A binder for this anti-sigma factor antagonist from Alphaproteobacteria faces a mixed chemical problem. The site combines nonpolar helical surface with charged side chains and exposed backbone groups, and covering it means displacing water from all of them. Every structure and effect described here was computed, and none rests on a binding measurement.

The target sequence was: MEYSLIDENDVKRVAFYGNIKASSRQKILEISKAMATSDKKEWVLDVHEFDYIDSSGLGMLIELHEEASSKGITLTITGAKPMVRRMFDLSKFDRLFKIVE

The starting design, a helical minibinder of 93 residues, was: NNVVNDVPGLERLEAEAEAVIRAAEADPASEANHREVVRVDGKVDDLLAQLIRERKTADPALRRVTEAAILVFQEIKAALFLAKLEYRRLQNQ

In silico complex, binder last:
């Protein structure tokens, strides 16, 4: 998995390229570090390239939420395909993230 | 052979997952129960990856059965994941 950080006005967008999985851990730590040094309080996680998500991926998104929460950053998830959105719904991610289309 | 055709194997994993989920729900702070949740979670992740791969090349009848299995094991995976989260939450109290 690769990613881009994109500035869109007052929002930071994380565009994910490919599926998040256990091997993505270093990239997730890089994003977490970027949150710690950012002055933007609205971040979007664009997951439209996720075809599926496993337990490691779910756990790493929780870790991003924990970092964002500690910095007063609101995380929004966008672009989830039906299979991935179902995993988010079943895992109660709406309690932690804003989830939009 | 496609893994979805191993009905006894799928049924055994489903039963195993349900048992570890019930145990973790009854005692969510148990390290032993958590270890079993983690072990079975790995098996379910492996099965889902295999089912998703097989779905891509399945004929229509096999695809329908494969998709049904994916739905069942996605629910199981979410329950295993939530059990892991609850254990972590209790360790932080």
């Amino acid at each position: 998995m690769e990613y881009s950080l994109i500035d869109e006005n007052d929002v930071k967008r994380v565009a994910f390229y490919g599926n998040i999985k256990a091997s993505s851990r270093q990239k997730i730590l890089e994003i977490s570090k970027a949150m710690a040094t950012s002055d933007k309080k609205e971040w979007v996680l664009d997951v439209h390239e996720f075809d599926y998500i496993d337990s490691s991926g779910l756990g790493m998104l929780i870790e991003l939420h924990e970092e964002a929460s500690s910095k007063g950053i609101t995380l929004t998830i966008t672009g989830a395909k039906p299979m991935v959105r179902r995993m988010f719904d079943l895992s109660k991610f709406d309690r932690l993230f804003k989830i939009v289309e | 052979n496609n893994v979805v055709n191993d009905v006894p194997g799928l049924e055994r994993l489903e039963a195993e997952a349900e048992a570890v989920i019930r145990a973790a729900e009854a005692d969510p702070a148990s390290e032993a129960n958590h270890r079993e949740v983690v072990r079975v979670d790995g098996k379910v992740d492996d099965l889902l990856a295999q089912l998703i791969r097989e779905r891509k090349t399945a004929d229509p009848a096999l695809r329908r059965v494969t998709e049904a299995a994916i739905l069942v094991f996605q629910e199981i995976k979410a329950a295993l994941f939530l059990a892991k989260l609850e254990y972590r939450r209790l360790q932080n109290q």

Binder helix 2 lay against the target's Tyr52, Asp54, Ser55 and Met83, while helix 3 ran across the target helices bearing Leu58, Ile62, Arg86 and Met87. Each round edited the current lead, the best design up to that point, and was compared with it.

## Round 1: Asp45Ser

Asp45Ser, in helix 2, was predicted to be strongly deleterious. The aspartate had hydrogen-bonded to the side chain and backbone of target Ser55, and the variant could not be placed reliably on the target. Serine was probably too short to replace that carboxylate.

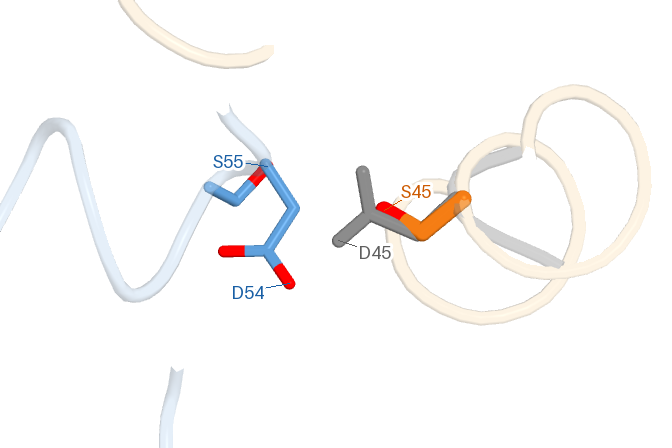
Asp45Ser is overlaid on the earlier pose, with the old side chain gray, the new one orange, and target Asp54 and Ser55 blue. Throughout, dashed lines are the polar contacts of just the one model drawn; the text counts only contacts that most of the models share.

## Round 2: Asp41Met

Asp41Met gave a better predicted binder, which became the current lead. This helix 2 position exchanged a hydrogen bond to target Ser55 for packing against it, and binder Asp45 no longer held its charge close to target Asp54. Less negative charge near an acidic loop may explain the gain.

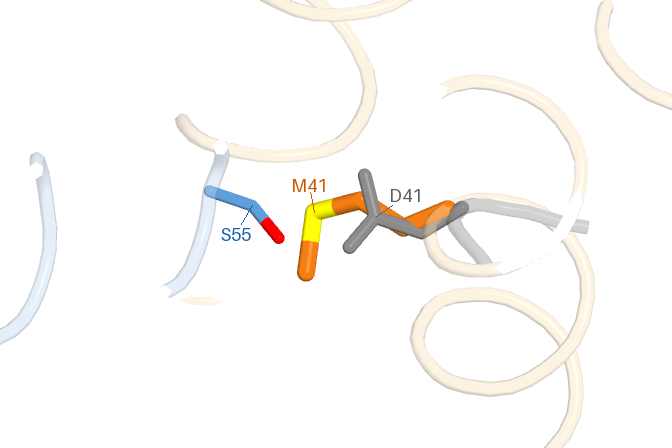
Asp41Met is shown beside target Ser55.

## Round 3: Glu75Asn

Glu75Asn, in helix 3, was heavily disfavored by the calculation. Glutamate had formed a salt bridge with target Arg86 and rested against target Leu90. Asparagine is both neutral and shorter, which plausibly explains why no dependable complex emerged.

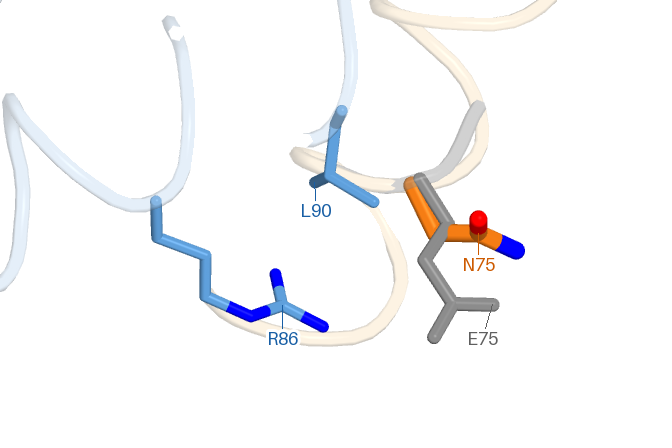
Glu75Asn is overlaid on the earlier pose near target Arg86 and Leu90.

## Round 4: Leu85Val and Arg88Pro

Together, Leu85Val and Arg88Pro were expected to reduce affinity sharply. Helix 3 lost the leucine's contact with target Ile62 and the arginine's salt bridge to target Glu66, although binder Phe81 reached target Ser55. Proline, which lacks a backbone NH, may also have disturbed the helix, but neither edit was tested alone.

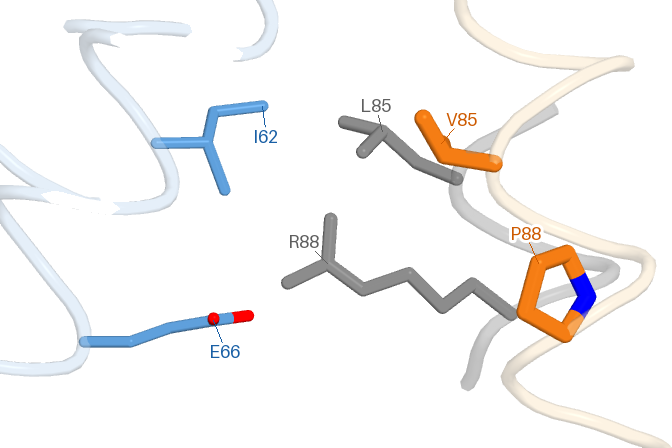
Leu85Val and Arg88Pro appear with target Ile62 and Glu66.

## Round 5: Phe81Val

Phe81Val produced a far poorer predicted binder. The ring had extended from helix 3 over target Leu58, Gly59 and Ile62, and without it the binding mode was uncertain. Glycine leaves room on a helix surface that a large ring can fill, and valine probably could not.

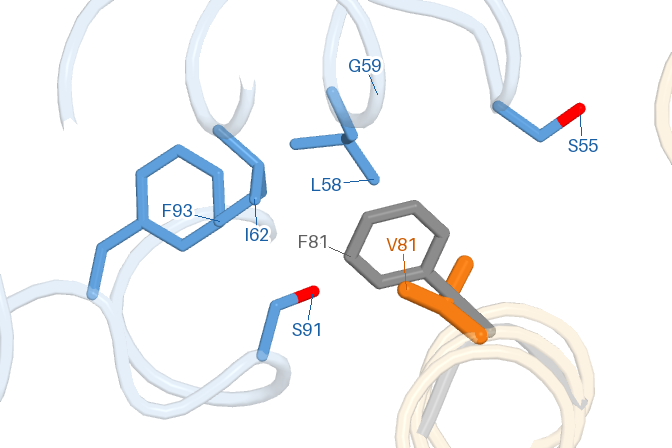
Phe81Val is overlaid on the earlier pose near target Leu58, Gly59 and Ile62.

## Round 6: Gln74Phe

Gln74Phe, in helix 3, was predicted to be highly deleterious. Glutamine had hydrogen-bonded to target Arg86 and touched target Met87, whereas phenylalanine packed against both and against target Met83. The added packing apparently did not repay the loss of a polar partner for the arginine.

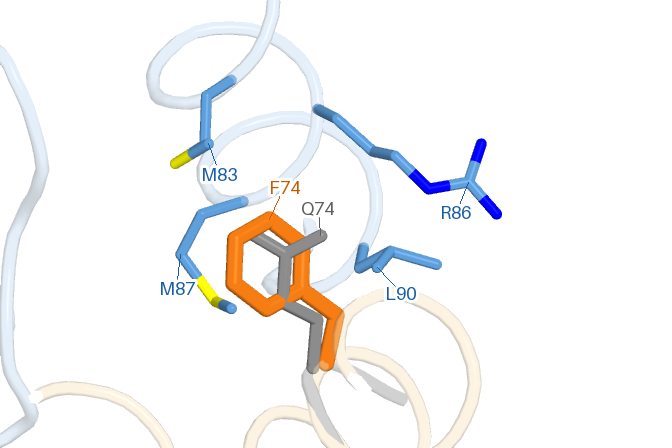
Gln74Phe is shown among target Met83, Arg86, Met87 and Leu90.

## Round 7: Gln74Tyr and Ala78Trp

The helix 3 pair Gln74Tyr and Ala78Trp was strongly disfavored by the calculation. No reliable arrangement replaced the one in which glutamine bonded to target Arg86 and alanine sat against target Leu90. Either aromatic side chain could have crowded the interface.

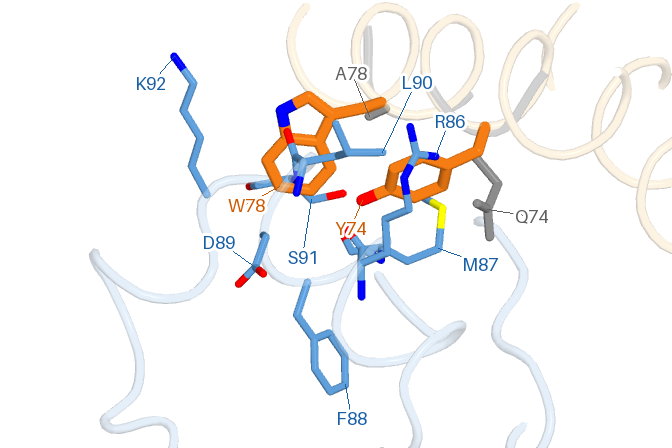
Gln74Tyr and Ala78Trp are overlaid on the earlier pose near target Arg86, Met87 and Leu90.

## Round 8: Glu75Gln

Glu75Gln was expected to reduce affinity greatly. Glutamine has the length to reach target Leu90 but cannot form a salt bridge with target Arg86, and the variant's placement was uncertain. Because shape scarcely changed, this comparison suggested that the charge itself mattered.

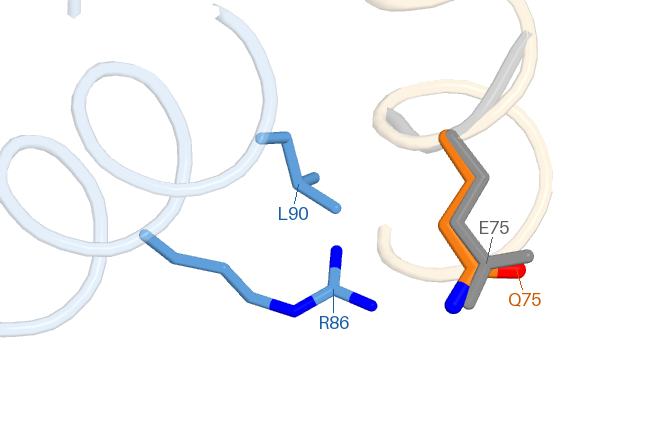
Glu75Gln is overlaid on the earlier pose beside target Arg86 and Leu90.

## Round 9: Ala17Gly and Ile52Val

Ala17Gly with Ile52Val was predicted to be beneficial, and both edits were carried forward. Position 17, in helix 1, had no persistent target contact before or after. In helix 2, isoleucine had packed against target Tyr52 and Met83, while valine only grazed Met83. These contacts did not explain the improvement.

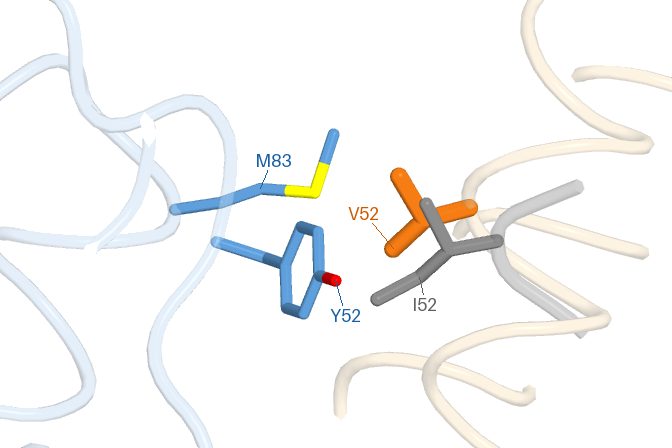
Ile52Val appears with target Tyr52 and Met83.

## Round 10: Val52Ser and Leu82Tyr

Combining Val52Ser with Leu82Tyr gave a much poorer predicted binder. Serine brushed target Asp51 and Tyr52 instead of Met83. In helix 3, tyrosine kept the leucine's packing against target Ser91 and Lys92 and added a hydrogen bond to the Ser91 backbone. Further packing appeared elsewhere, so the contacts offered no clear reason for the decline.

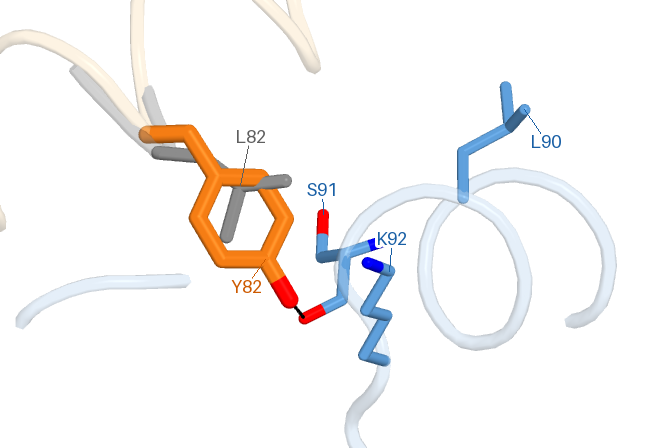
Leu82Tyr is shown beside target Leu90, Ser91 and Lys92.

## Round 11: Ala78Ser and Phe81Leu

Ala78Ser and Phe81Leu were jointly predicted to be very deleterious. Alanine had met target Leu90 and phenylalanine had covered the patch around target Gly59, but the variant found no convincing fit. Added polarity at position 78, loss of the ring at 81, or both could have been responsible.

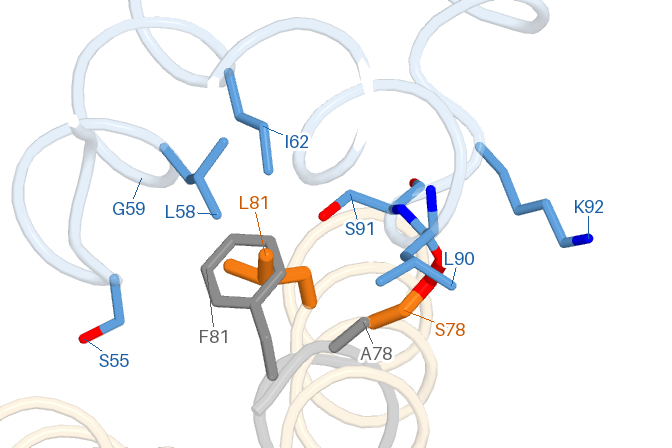
Ala78Ser and Phe81Leu appear with target residues including Leu58, Gly59, Ile62 and Leu90.

## Round 12: Asp45Leu

Asp45Leu was disfavored by the calculation by a wide margin. Leucine's side chain cannot accept the hydrogen bonds from target Ser55, and no trustworthy complex was obtained. Taken with the serine variant, this pointed to a need for a polar group of suitable reach.

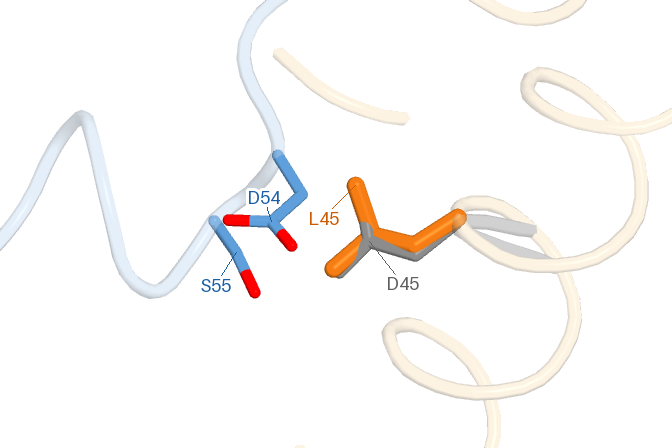
Asp45Leu is overlaid on the earlier pose near target Asp54 and Ser55.

## Round 13: Glu75Asp

Glu75Asp yielded a far poorer predicted binder. Aspartate preserved the salt bridge to target Arg86 but lost contact with target Leu90, while binder Leu85 regained target Ile62. Charge alone therefore seemed insufficient: glutamate's extra methylene probably allowed ion pairing and packing at once.

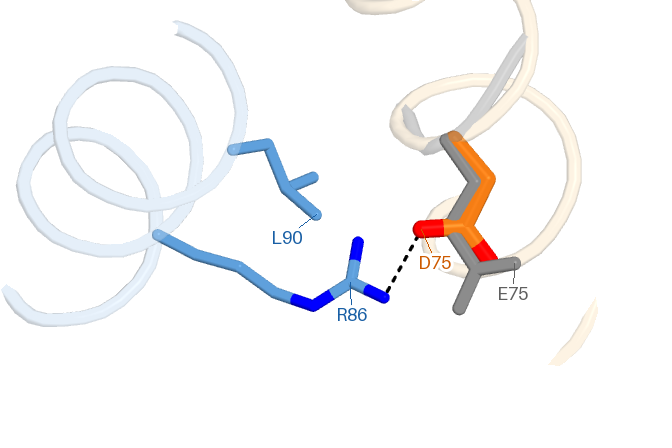
Glu75Asp is shown with target Arg86 and Leu90.

## Round 14: Lys77Leu

Lys77Leu, in helix 3, was expected to enhance affinity and joined the current lead. Leucine gave up a hydrogen bond to the backbone of target Ile53 but still packed against target Asp54 and Met87. Binder Phe81 gained contact with target Ser55, and binder Asp45 again approached the like charge of target Asp54. Stripping water from a lysine is costly, and avoiding that cost may have outweighed the lost bond.

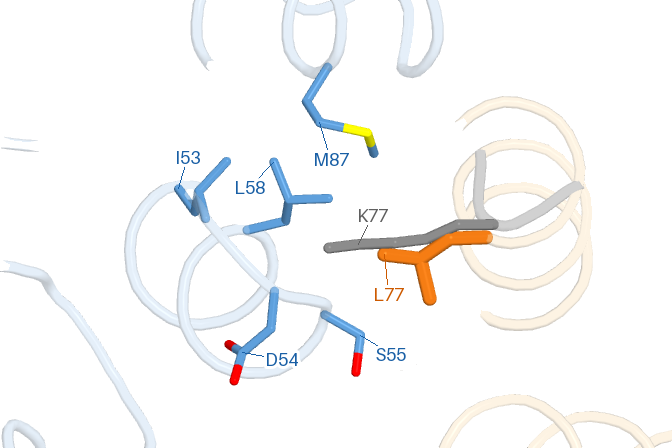
Lys77Leu appears among target Ile53, Asp54, Ser55, Leu58 and Met87.

## Round 15: Leu71Asp

Leu71Asp was predicted to be neutral and was not retained. This helix 3 residue kept its packing and backbone hydrogen bond with target Arg86 and added a salt bridge to it, while binder Ile70 met target Met83. An arginine already paired with binder Glu75 perhaps had little to gain from another carboxylate.

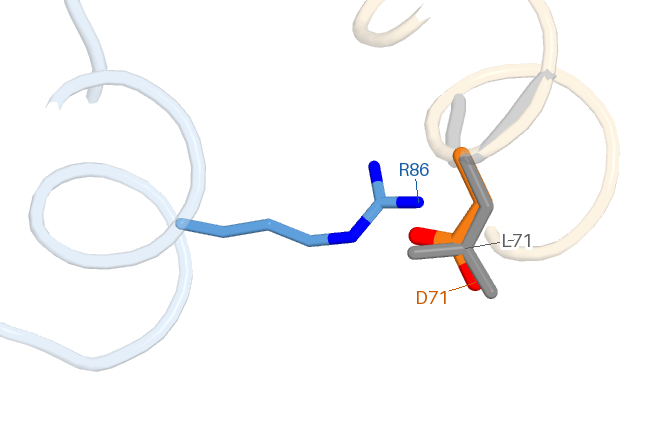
Leu71Asp is shown beside target Arg86.

## Round 16: Lys56His

With Lys56His, predicted affinity hardly changed, and the current lead stood. The helix 2 lysine had only skimmed target Asp51, and histidine made no lasting contact, although binder Arg55 reached target Met83. The position appeared to be peripheral.

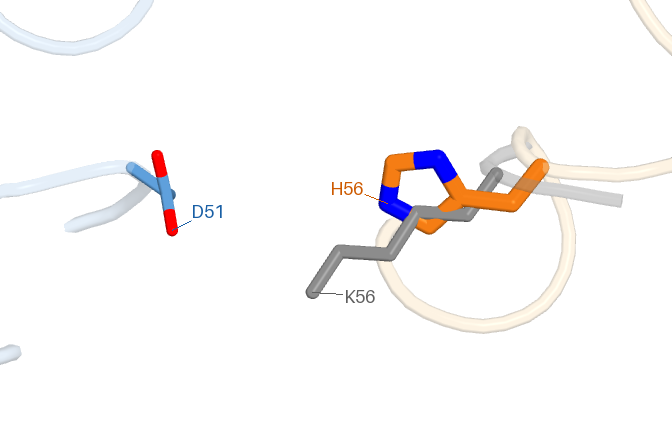
Lys56His appears with target Asp51.

## Round 17: Leu77Ile

Leu77Ile was neither favored nor disfavored by the calculation, so leucine stayed. Isoleucine kept target Met87 and traded target Asp54 for Ser55, which binder Phe81 ceased to touch. The position of the side chain's branch seemed to matter little.

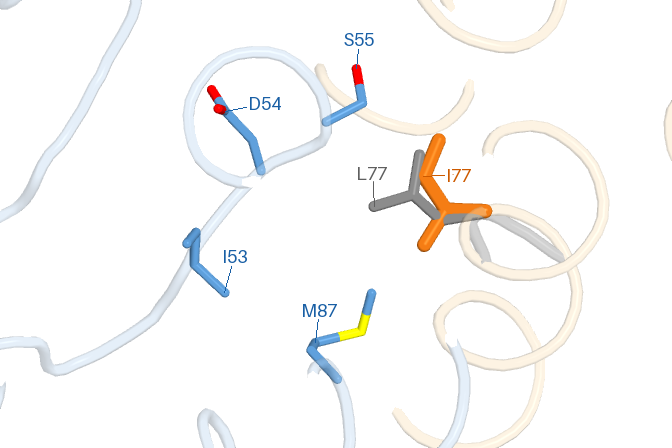
Leu77Ile is shown among target Ile53, Asp54, Ser55 and Met87.

## Round 18: Arg88Met

Arg88Met gave a comparable predicted binder and was not adopted. The salt bridge to target Glu66 disappeared with nothing in its place. Its loss was thus unlikely to explain round 4 alone, leaving proline or the shortened residue 85 as more plausible causes.

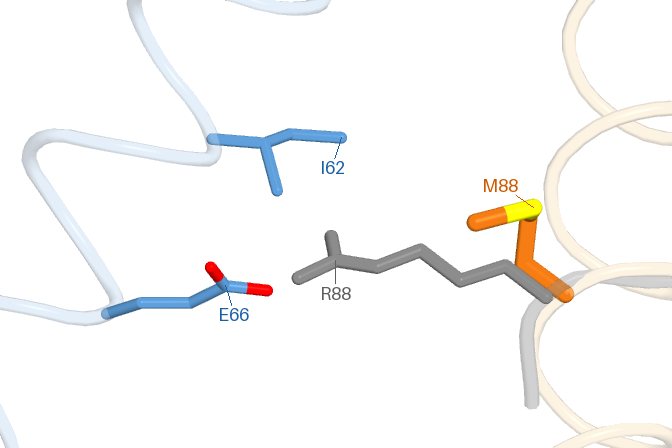
Arg88Met appears with target Ile62 and Glu66.

## Round 19: Leu77Val and Arg88His

Leu77Val with Arg88His was predicted to be neutral, and neither edit was kept. Valine held on to target Met87 but not Asp54, histidine lost the link to target Glu66, and binder Phe81 picked up target Ser91. This agreed with the tolerance seen separately at both positions.

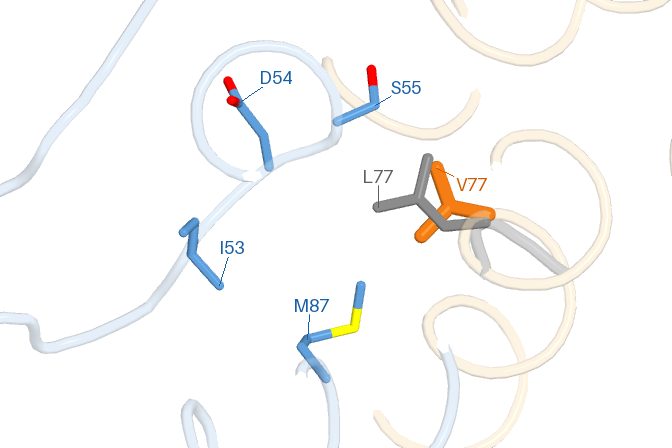
Leu77Val is shown among target Ile53, Asp54, Ser55 and Met87.

The best design overall was the lead from round 14, which carried Ala17Gly, Asp41Met, Ile52Val and Lys77Leu. It was a far better predicted binder than the start, with a confidently modelled interface.

Its sequence was: NNVVNDVPGLERLEAEGEAVIRAAEADPASEANHREVVRVMGKVDDLLAQLVRERKTADPALRRVTEAAILVFQEILAALFLAKLEYRRLQNQ

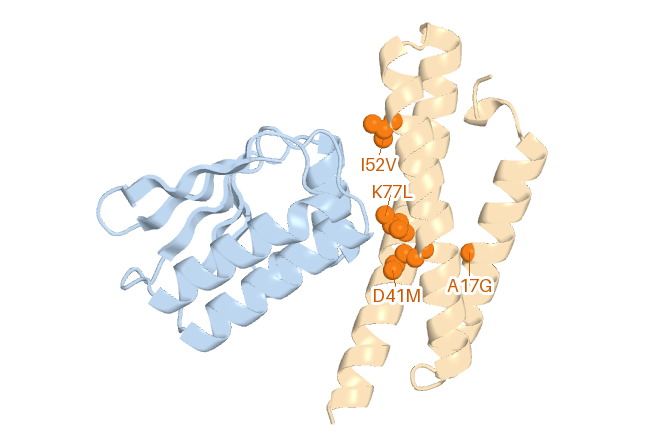
The final complex shows the target in pale blue, the binder in pale orange, and side chains that differ from the start as orange spheres.

For this target, the predictions favored closely matched polar groups beside an aromatic anchor. Binder Asp45 supplied hydrogen bonds to target Ser55, binder Gln74 and Glu75 engaged target Arg86, and binder Phe81 covered target Leu58, Gly59 and Ile62. Position 75 appeared to need both the charge and the length of glutamate. Around this core, the calculation preferred methionine to aspartate at 41 and an aliphatic side chain to lysine at 77, while salt bridges from 71 and 88 made little difference.

The predictions argued against removing the carboxylate at 45, shortening or neutralizing 75, shrinking 81, or placing an aromatic ring at 74. Keeping Ala78, Leu82, Leu85 and a nonpolar residue at 52, and avoiding proline at 88, also seemed prudent, though that evidence came only from paired edits.